Mutating a minibinder against a phage virion morphogenesis protein

The target is a phage virion morphogenesis protein from Geobacteraceae, possibly a single domain of it.

Target sequence: MEISVKVHDEQAKQLLAAVSSRYGNLRPAFGAIGEIMTRRVDDRFEGQRDPDGNPWLPTKVLSNYLGYVGTRKGYKRKEAYTQAGRFRASFARYLEGKKILQLTGALRRDIHYQADDTHVEWGTSGRIPYAGIHQFGGMAGRGRKVKIPARPYLGRNVGDTMEIAPADRQAAIDILSDHLTSS

Starting minibinder: MSEEEKYVDEVIKSYSKEDRKDAKIILNVILGTLKSYPEKDGRYVFRFNPKNLKKMEEAVERLRKRNNLSSSAILSDLFEKLKKVLKKEDK

Backbone model:
């Protein structure tokens, strides 16, 4: 009789502990969310699209130089392109000197996530000084005379901040629901 | 009204008056931590940090007892309803 009562108390305590630990062990879900969100950001750099799938606008600098190369008044196509249609080495170095291609690559490589038992976060490190102007657009260059269009990669722009895109929210909810409802 | 509040209000309409408060608690924990903000040190991040998991656990327990269902059944139904509302807003 008394031994039986003690066994039932221990089973009840074990059941309560198991229920509590279900919600206290979200690290695998947080890791999965971090992985898919950073992959989605990387895909946006690869495809040059915002979080809603809309193409980024080309930078005015690159667009102007490519347009200039193709005009009667500017460089001939032969000065920029080989017969095979690739950039000549001198033109590629010119574009790299303008740092157009390097800026996108450095920001893309900076995207990361961190996850632990209590949270996940993903985004930039603070080491990339133009991360904000890439996301939000704004004025840049000498004397802040150059208008840079937004090329969002992390979230939708809402005023001077951003919100999670619907597809990213859905992906996070799917991962969380699978974790919390599996038994 | 924020988008998250709108989603919560739509989902809880499918709950009884007795259950709406507890469903709202659970949804607020889930959705309230998917906020974006810039950091003061030049970082731009999204963070998911469900700070009030104990309140969520307690709300699930109350729903489980009142409806004589498992915790998994309570959460599966809630997530199914939430996903329908989110899918509707995508259109």

Every structure here, and every verdict on whether a mutation helps binding, is computed rather than measured.

Introduced into the starting design, F48V produces a predicted gain in binding. In the loop after the binder's second strand, F48 lies against target F30, I33, V120 and L176, its backbone hydrogen-bonded to V120. Valine keeps F30 but pairs with target T118, and the strand slides two residues along the target's sheet. This new register brings binder F46 to V120 and binder Y44 to W122. The binder's first helix loses target R169, while its second gains F30 and I173. The benefit probably comes from this rearrangement as a whole. The mutant becomes the working design.

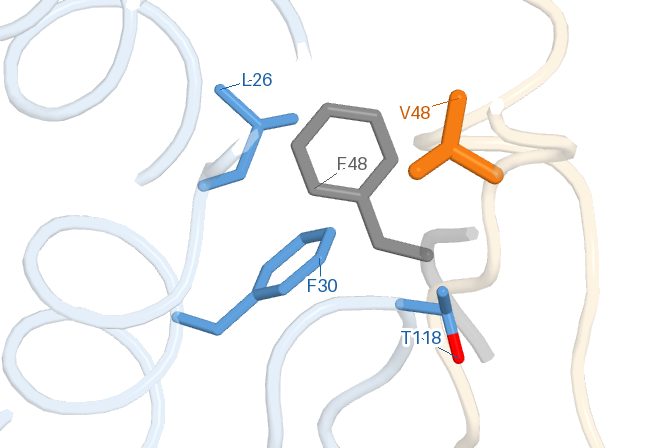
F48V near target L26, F30 and T118, with the old binder laid onto the new pose, the old side chain gray, the new one orange and the target blue. The close-ups each come from a single predicted structure, whose polar contacts are dashed; the text goes by what most predictions agree on, which may be fewer bonds.

L53K with E57K appears, in the model, to compromise binding severely. Both sit in the binder's third helix. L53 touches target Y23 and L26, and lysine retains only L26, while position 57 stays against Y23. A charge on this hydrophobic patch is a plausible cost, though the mutations are not separated. The pair is dropped.

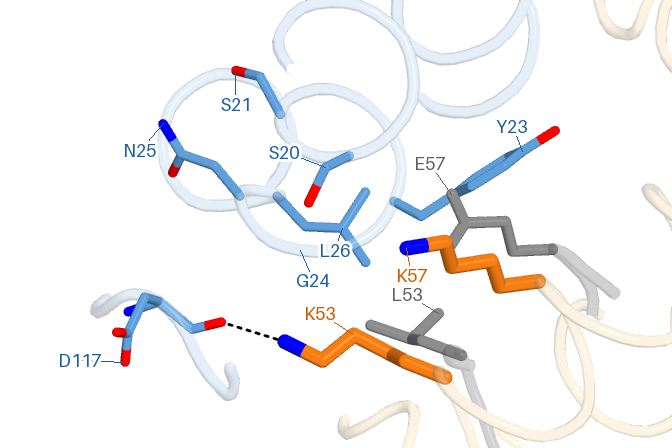
L53K and E57K beside target S20, Y23 and L26.

In silico, V48T should not alter affinity. Threonine keeps valine's contacts with target F30 and T118, including the backbone hydrogen bond. Both side chains are small and branched at the beta carbon, so shape may matter more here than strict hydrophobicity. The working design keeps valine.

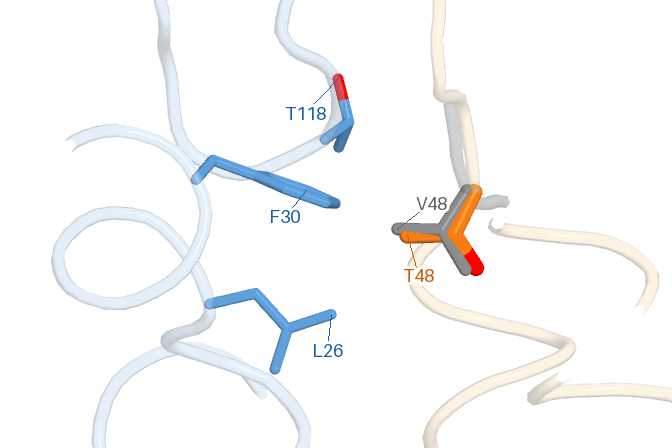
V48T with target L26, F30 and T118.

The computed call for F46H is that binding goes down. From the binder's second strand, F46 fills a hydrophobic pocket of target I33, V120, W122, I164 and A172. Histidine moves over to W122, L154 and M162 and pairs with the W122 backbone, returning the strand to its starting register. The smaller, more polar ring probably anchors poorly in the pocket. Phenylalanine stays.

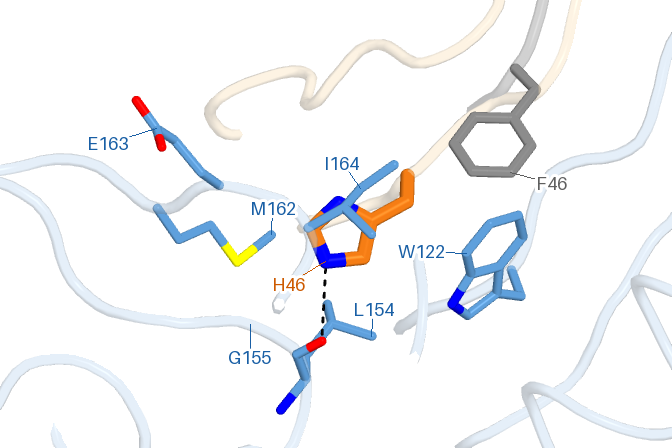
F46H near target W122, L154 and M162, with the old binder laid onto the new pose.

Added to the working design, Y44L and S71D produce a predicted gain in binding. On the binder's strand, leucine keeps tyrosine's backbone pairing with target W122 and its packing against W122, L154 and M162, but gives up hydrogen bonds to the backbone of E163 and I164. In the binder's fourth helix, S71 only grazes target Y23, whereas aspartate forms a salt bridge with target R22. A better hydrophobic fit, the new charge pair or both could be responsible. Both mutations join the working design.

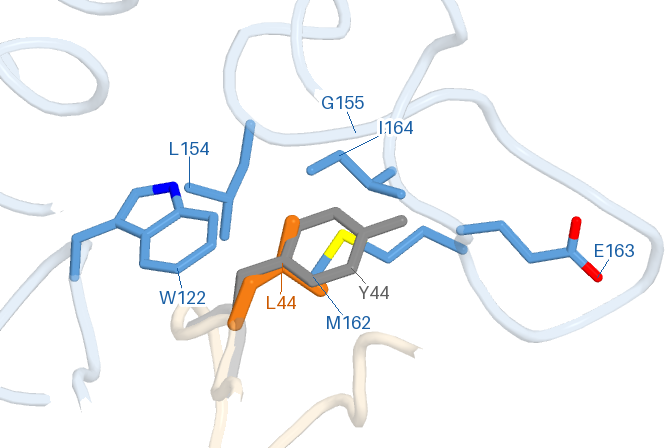
Y44L among target W122, L154, M162 and I164.

S76Y with F79V appears to weaken modelled binding. In the binder's fourth helix, F79 spreads across target I173, L176, S177 and L180, while valine reaches only S177. S76 brushes target T181, and tyrosine finds no lasting partner. Losing the ring's cover over that hydrophobic helix face is the likelier cause. Neither mutation is kept.

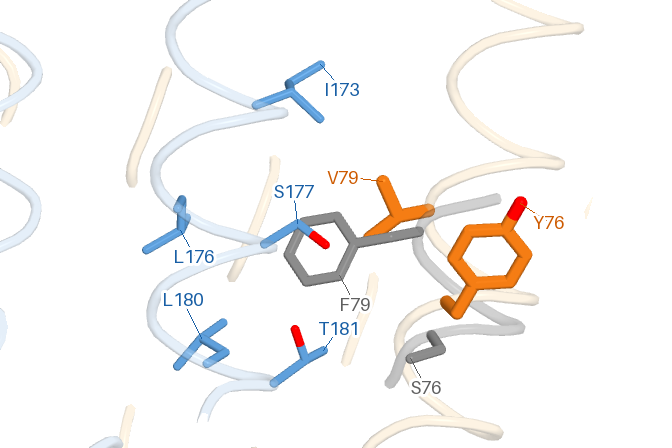
F79V and S76Y facing target I173, L176, S177, L180 and T181.

In silico, L53N should lower affinity sharply. Binder L53 now rests on target V19 and L26, and asparagine leaves both for Y23. Nearby, binder P50 and K51 lose target L15. This single mutation agrees with the earlier lysine result and suggests that position 53 needs a hydrophobic side chain. Leucine stays.

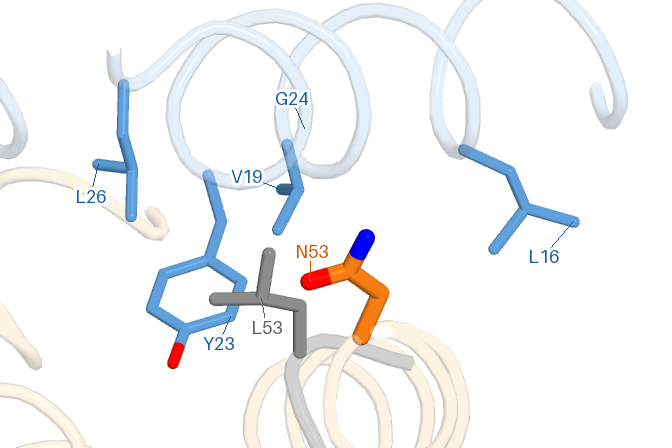
L53N near target V19, Y23 and L26.

For E39K with G42Y, predicted binding is flat. In the binder's first strand, lysine replaces a like-charge approach to target E121 with a salt bridge. In the following loop, tyrosine keeps glycine's backbone bond to target T124 and adds packing on T124, S125 and G126. Binder P50 and K51 lose target L15, however, which may offset these additions. The working design is unchanged.

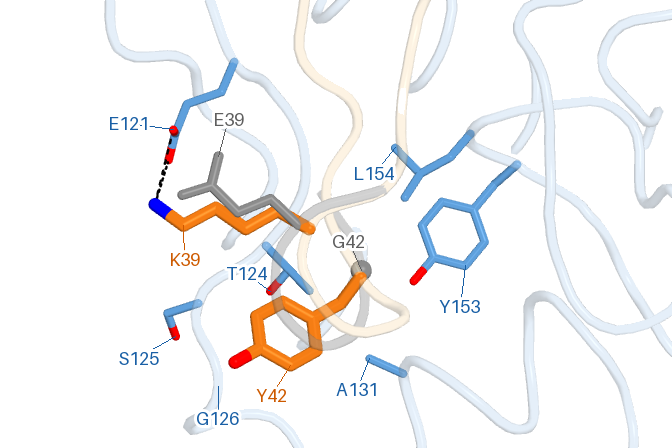
G42Y and E39K with target E121, T124, S125 and G126.

Introduced together, S72E and K83T produce no net change in predicted binding. Both lie in the binder's fourth helix. Position 72 trades a hydrogen bond to the backbone of target T181 for a salt bridge with R22. Position 83 trades a salt bridge with target D174, and packing on I173, for a hydrogen bond to Q170. The exchanges may cancel, or each may matter little. Neither is adopted.

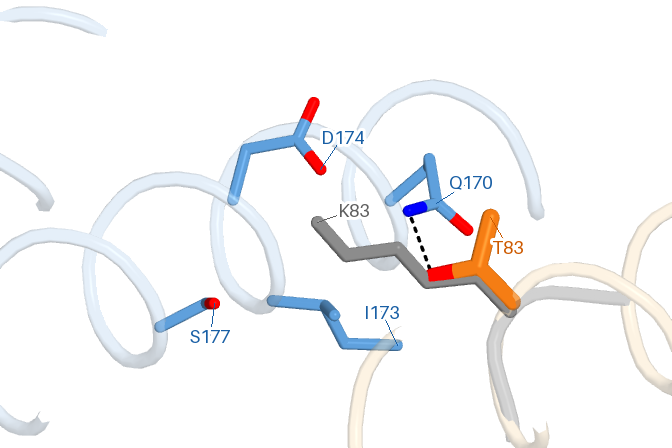
K83T beside target Q170, I173, D174 and S177.

P38Q with V45S appears neutral in the model. In the binder's first strand, glutamine keeps proline's contact with target M162 and adds a hydrogen bond to its backbone. In the second, serine keeps valine's contact with target E121 but loses H119. Position 45 points away from the pocket that holds binder F46, which may explain the tolerance. The pair is set aside.

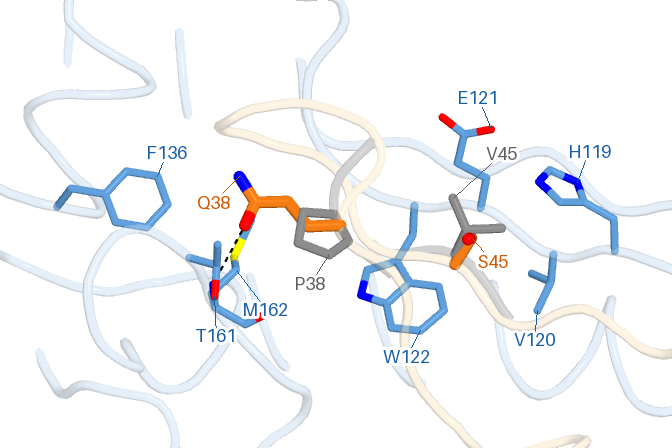
V45S and P38Q near target H119, E121 and M162.

In silico, V48L with L86I should lower affinity substantially. Binder L48 makes the same contacts as valine with target F30 and T118, and position 86, in the fourth helix, is marginal to the interface either way. Elsewhere, binder V45, K51 and K54 lose contacts with target H119, L15 and A18, respectively. The contacts do not clearly explain so large a drop. Leucine may crowd a site that suits valine and threonine, but L86I could also contribute. Both are discarded.

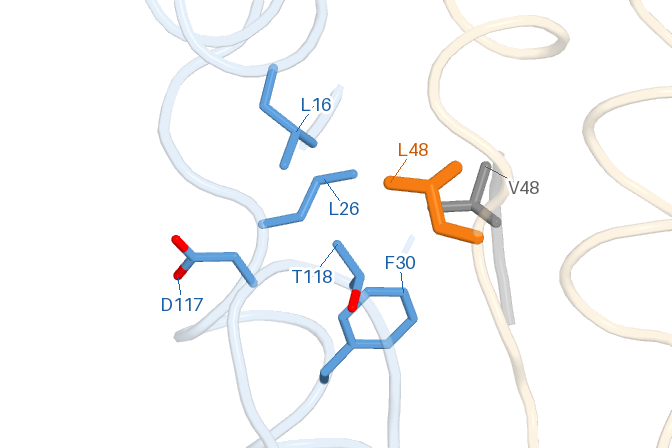
V48L with target L26, F30 and T118.

The computed call for P50F is that binding falls steeply. At the start of the binder's third helix, proline nestles against target L15, L16 and T118. Phenylalanine turns to L26 and F30 and pairs its backbone with T118. The pose shifts, with binder L44 pairing with target T124 as position 44 did at the start. Proline suits the first turn of a helix, and a bulky ring there probably disrupts the favored register. Proline stays.

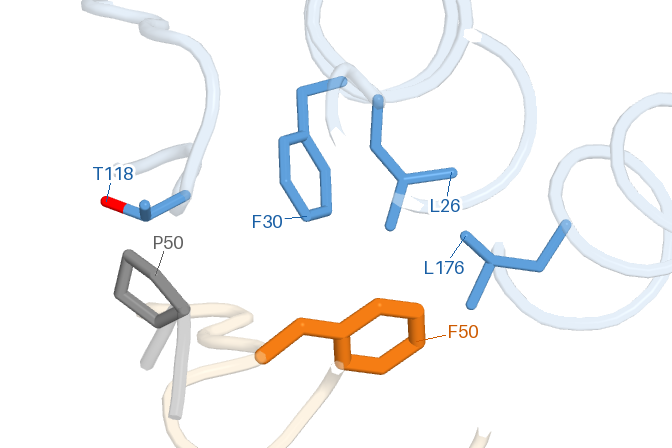
P50F near target L26, F30 and T118, with the old binder laid onto the new pose.

Placed in the working design, L44M produces no net change in predicted binding. Methionine preserves the backbone pairing with target W122 and the packing on W122, L154 and M162, and also reaches I164. This site seems to accept either aliphatic side chain, with no reward for the extra reach. Leucine is retained.

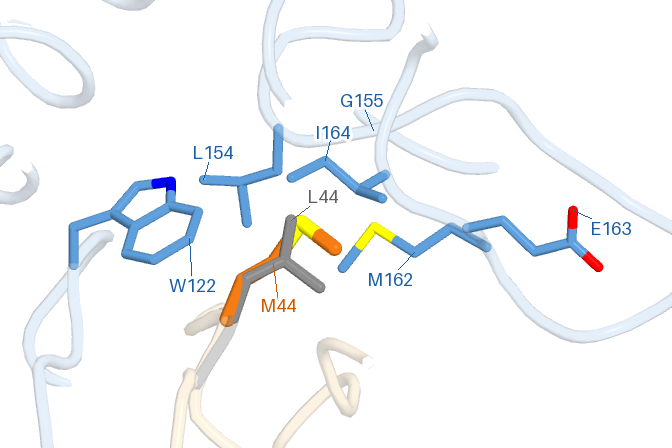
L44M among target W122, L154, M162 and I164.

L44Y with F46Y appears to compromise modelled binding badly. The binder's strand slips back to its starting register. Position 44 moves from target W122 to pair with T124 and lie against A131, G132 and F136. Position 46 leaves its pocket, pairs with W122 and hydrogen-bonds to the backbone of target E163 and I164. An earlier design held the favored register with Y44, so the added hydroxyl at 46 is the likelier, though unproven, cause of the slip. The pair is dropped.

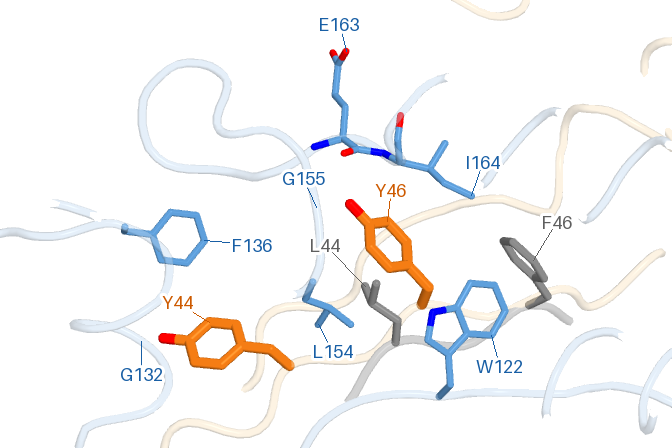
F46Y and L44Y near target W122, F136, E163 and I164, with the old binder laid onto the new pose.

In silico, K54L with K87Y should leave affinity about the same. In the binder's third helix, leucine keeps lysine's contact with target V19 but loses its hydrogen bond to the backbone of A18. In the fourth, K87 skims target Q170, and tyrosine makes no consistent contact. Neither lysine seems essential, and the working design is unchanged.

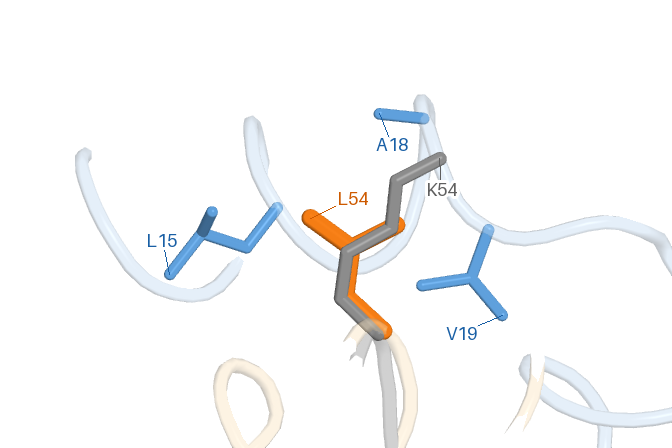
K54L beside target L15, A18 and V19.

For F46W with R47F, predicted binding is far down. On the binder's strand, tryptophan keeps the backbone bond to target V120 and still touches I33 and A172, but exchanges W122 and I164 for I173 and L176. Binder L34 loses those same residues, I173 and L176, while position 47 contacts target H119 before and after. The larger ring may displace the binder's second helix, although R47F cannot be cleared. Neither is kept.

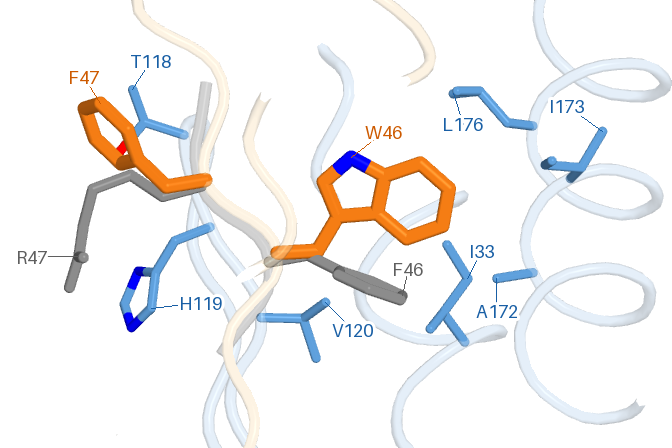
F46W and R47F with target I33, H119, V120, I173 and L176.

Introduced alone, L34G produces a large predicted loss in binding. From the binder's second helix, leucine presses against target I173 and L176, whereas glycine only comes near I164 and R169. Binder T33 also loses target F30. Glycine removes hydrophobic packing and tends to destabilize helices, and either effect could matter. Leucine stays.

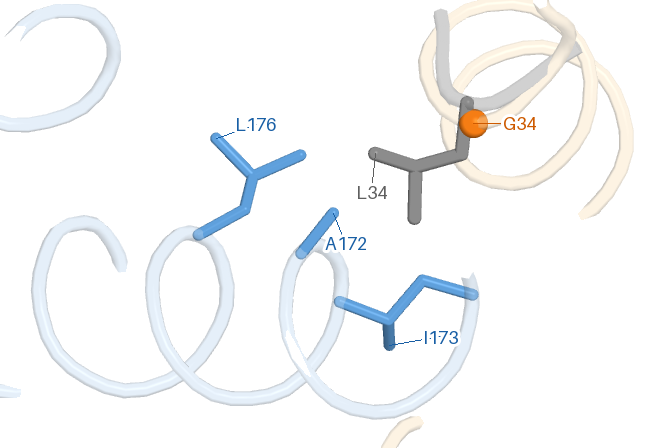
L34G facing target A172, I173 and L176.

R43A appears neutral in the model. At the start of the binder's second strand, arginine forms a salt bridge with target E121 and hydrogen bonds to H112 and the T124 backbone. Alanine merely touches E121. That polar network evidently adds little net benefit, perhaps because water competes for it. The working design keeps arginine.

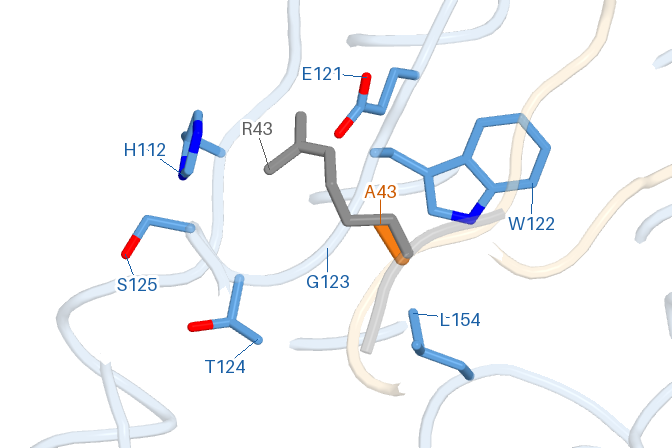
R43A near target H112, E121 and T124.

The best design overall carries Y44L, F48V and S71D. It is predicted to bind far better than the starting design, with a confidently modelled interface.

Final sequence: MSEEEKYVDEVIKSYSKEDRKDAKIILNVILGTLKSYPEKDGRLVFRVNPKNLKKMEEAVERLRKRNNLSDSAILSDLFEKLKKVLKKEDK

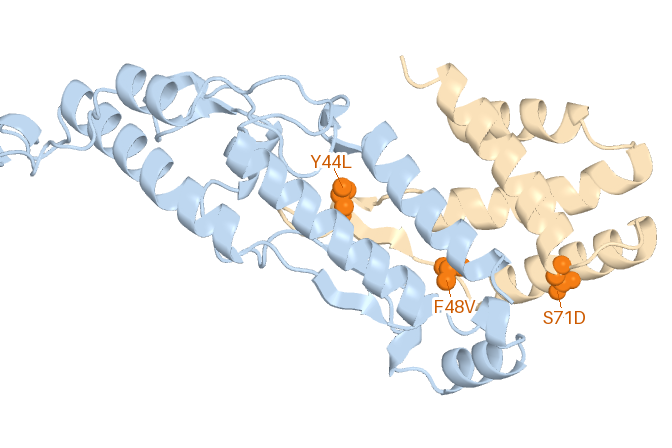
The final complex, with the target pale blue, the binder pale orange and the side chains that differ from the start as orange spheres.

For this target, the predictions favor a binder strand that extends the target's sheet, with binder positions 42, 44, 46 and 48 paired to target T124, W122, V120 and T118. They favor phenylalanine at binder position 46, a small beta-branched residue at 48, proline at 50 and leucine or methionine at 44. Hydrophobic side chains on the binder's helices complete the interface: L34 and probably F79 against target I173 and L176, and L53 against target V19 and L26. Aspartate at binder position 71 may help by pairing with target R22, though it is never tested alone.

The predictions disfavor polar or larger rings at binder position 46, bulk at 48 or 50, polar or charged residues at 53, and shrinking 34 or 79, although several of these warnings rest on paired mutations. Binder positions 38, 39, 43, 45, 54, 72, 83 and 87 look more forgiving, and designs that add salt bridges or hydrogen bonds there bring no predicted gain. Hydrophobic fit and strand register appear to matter most.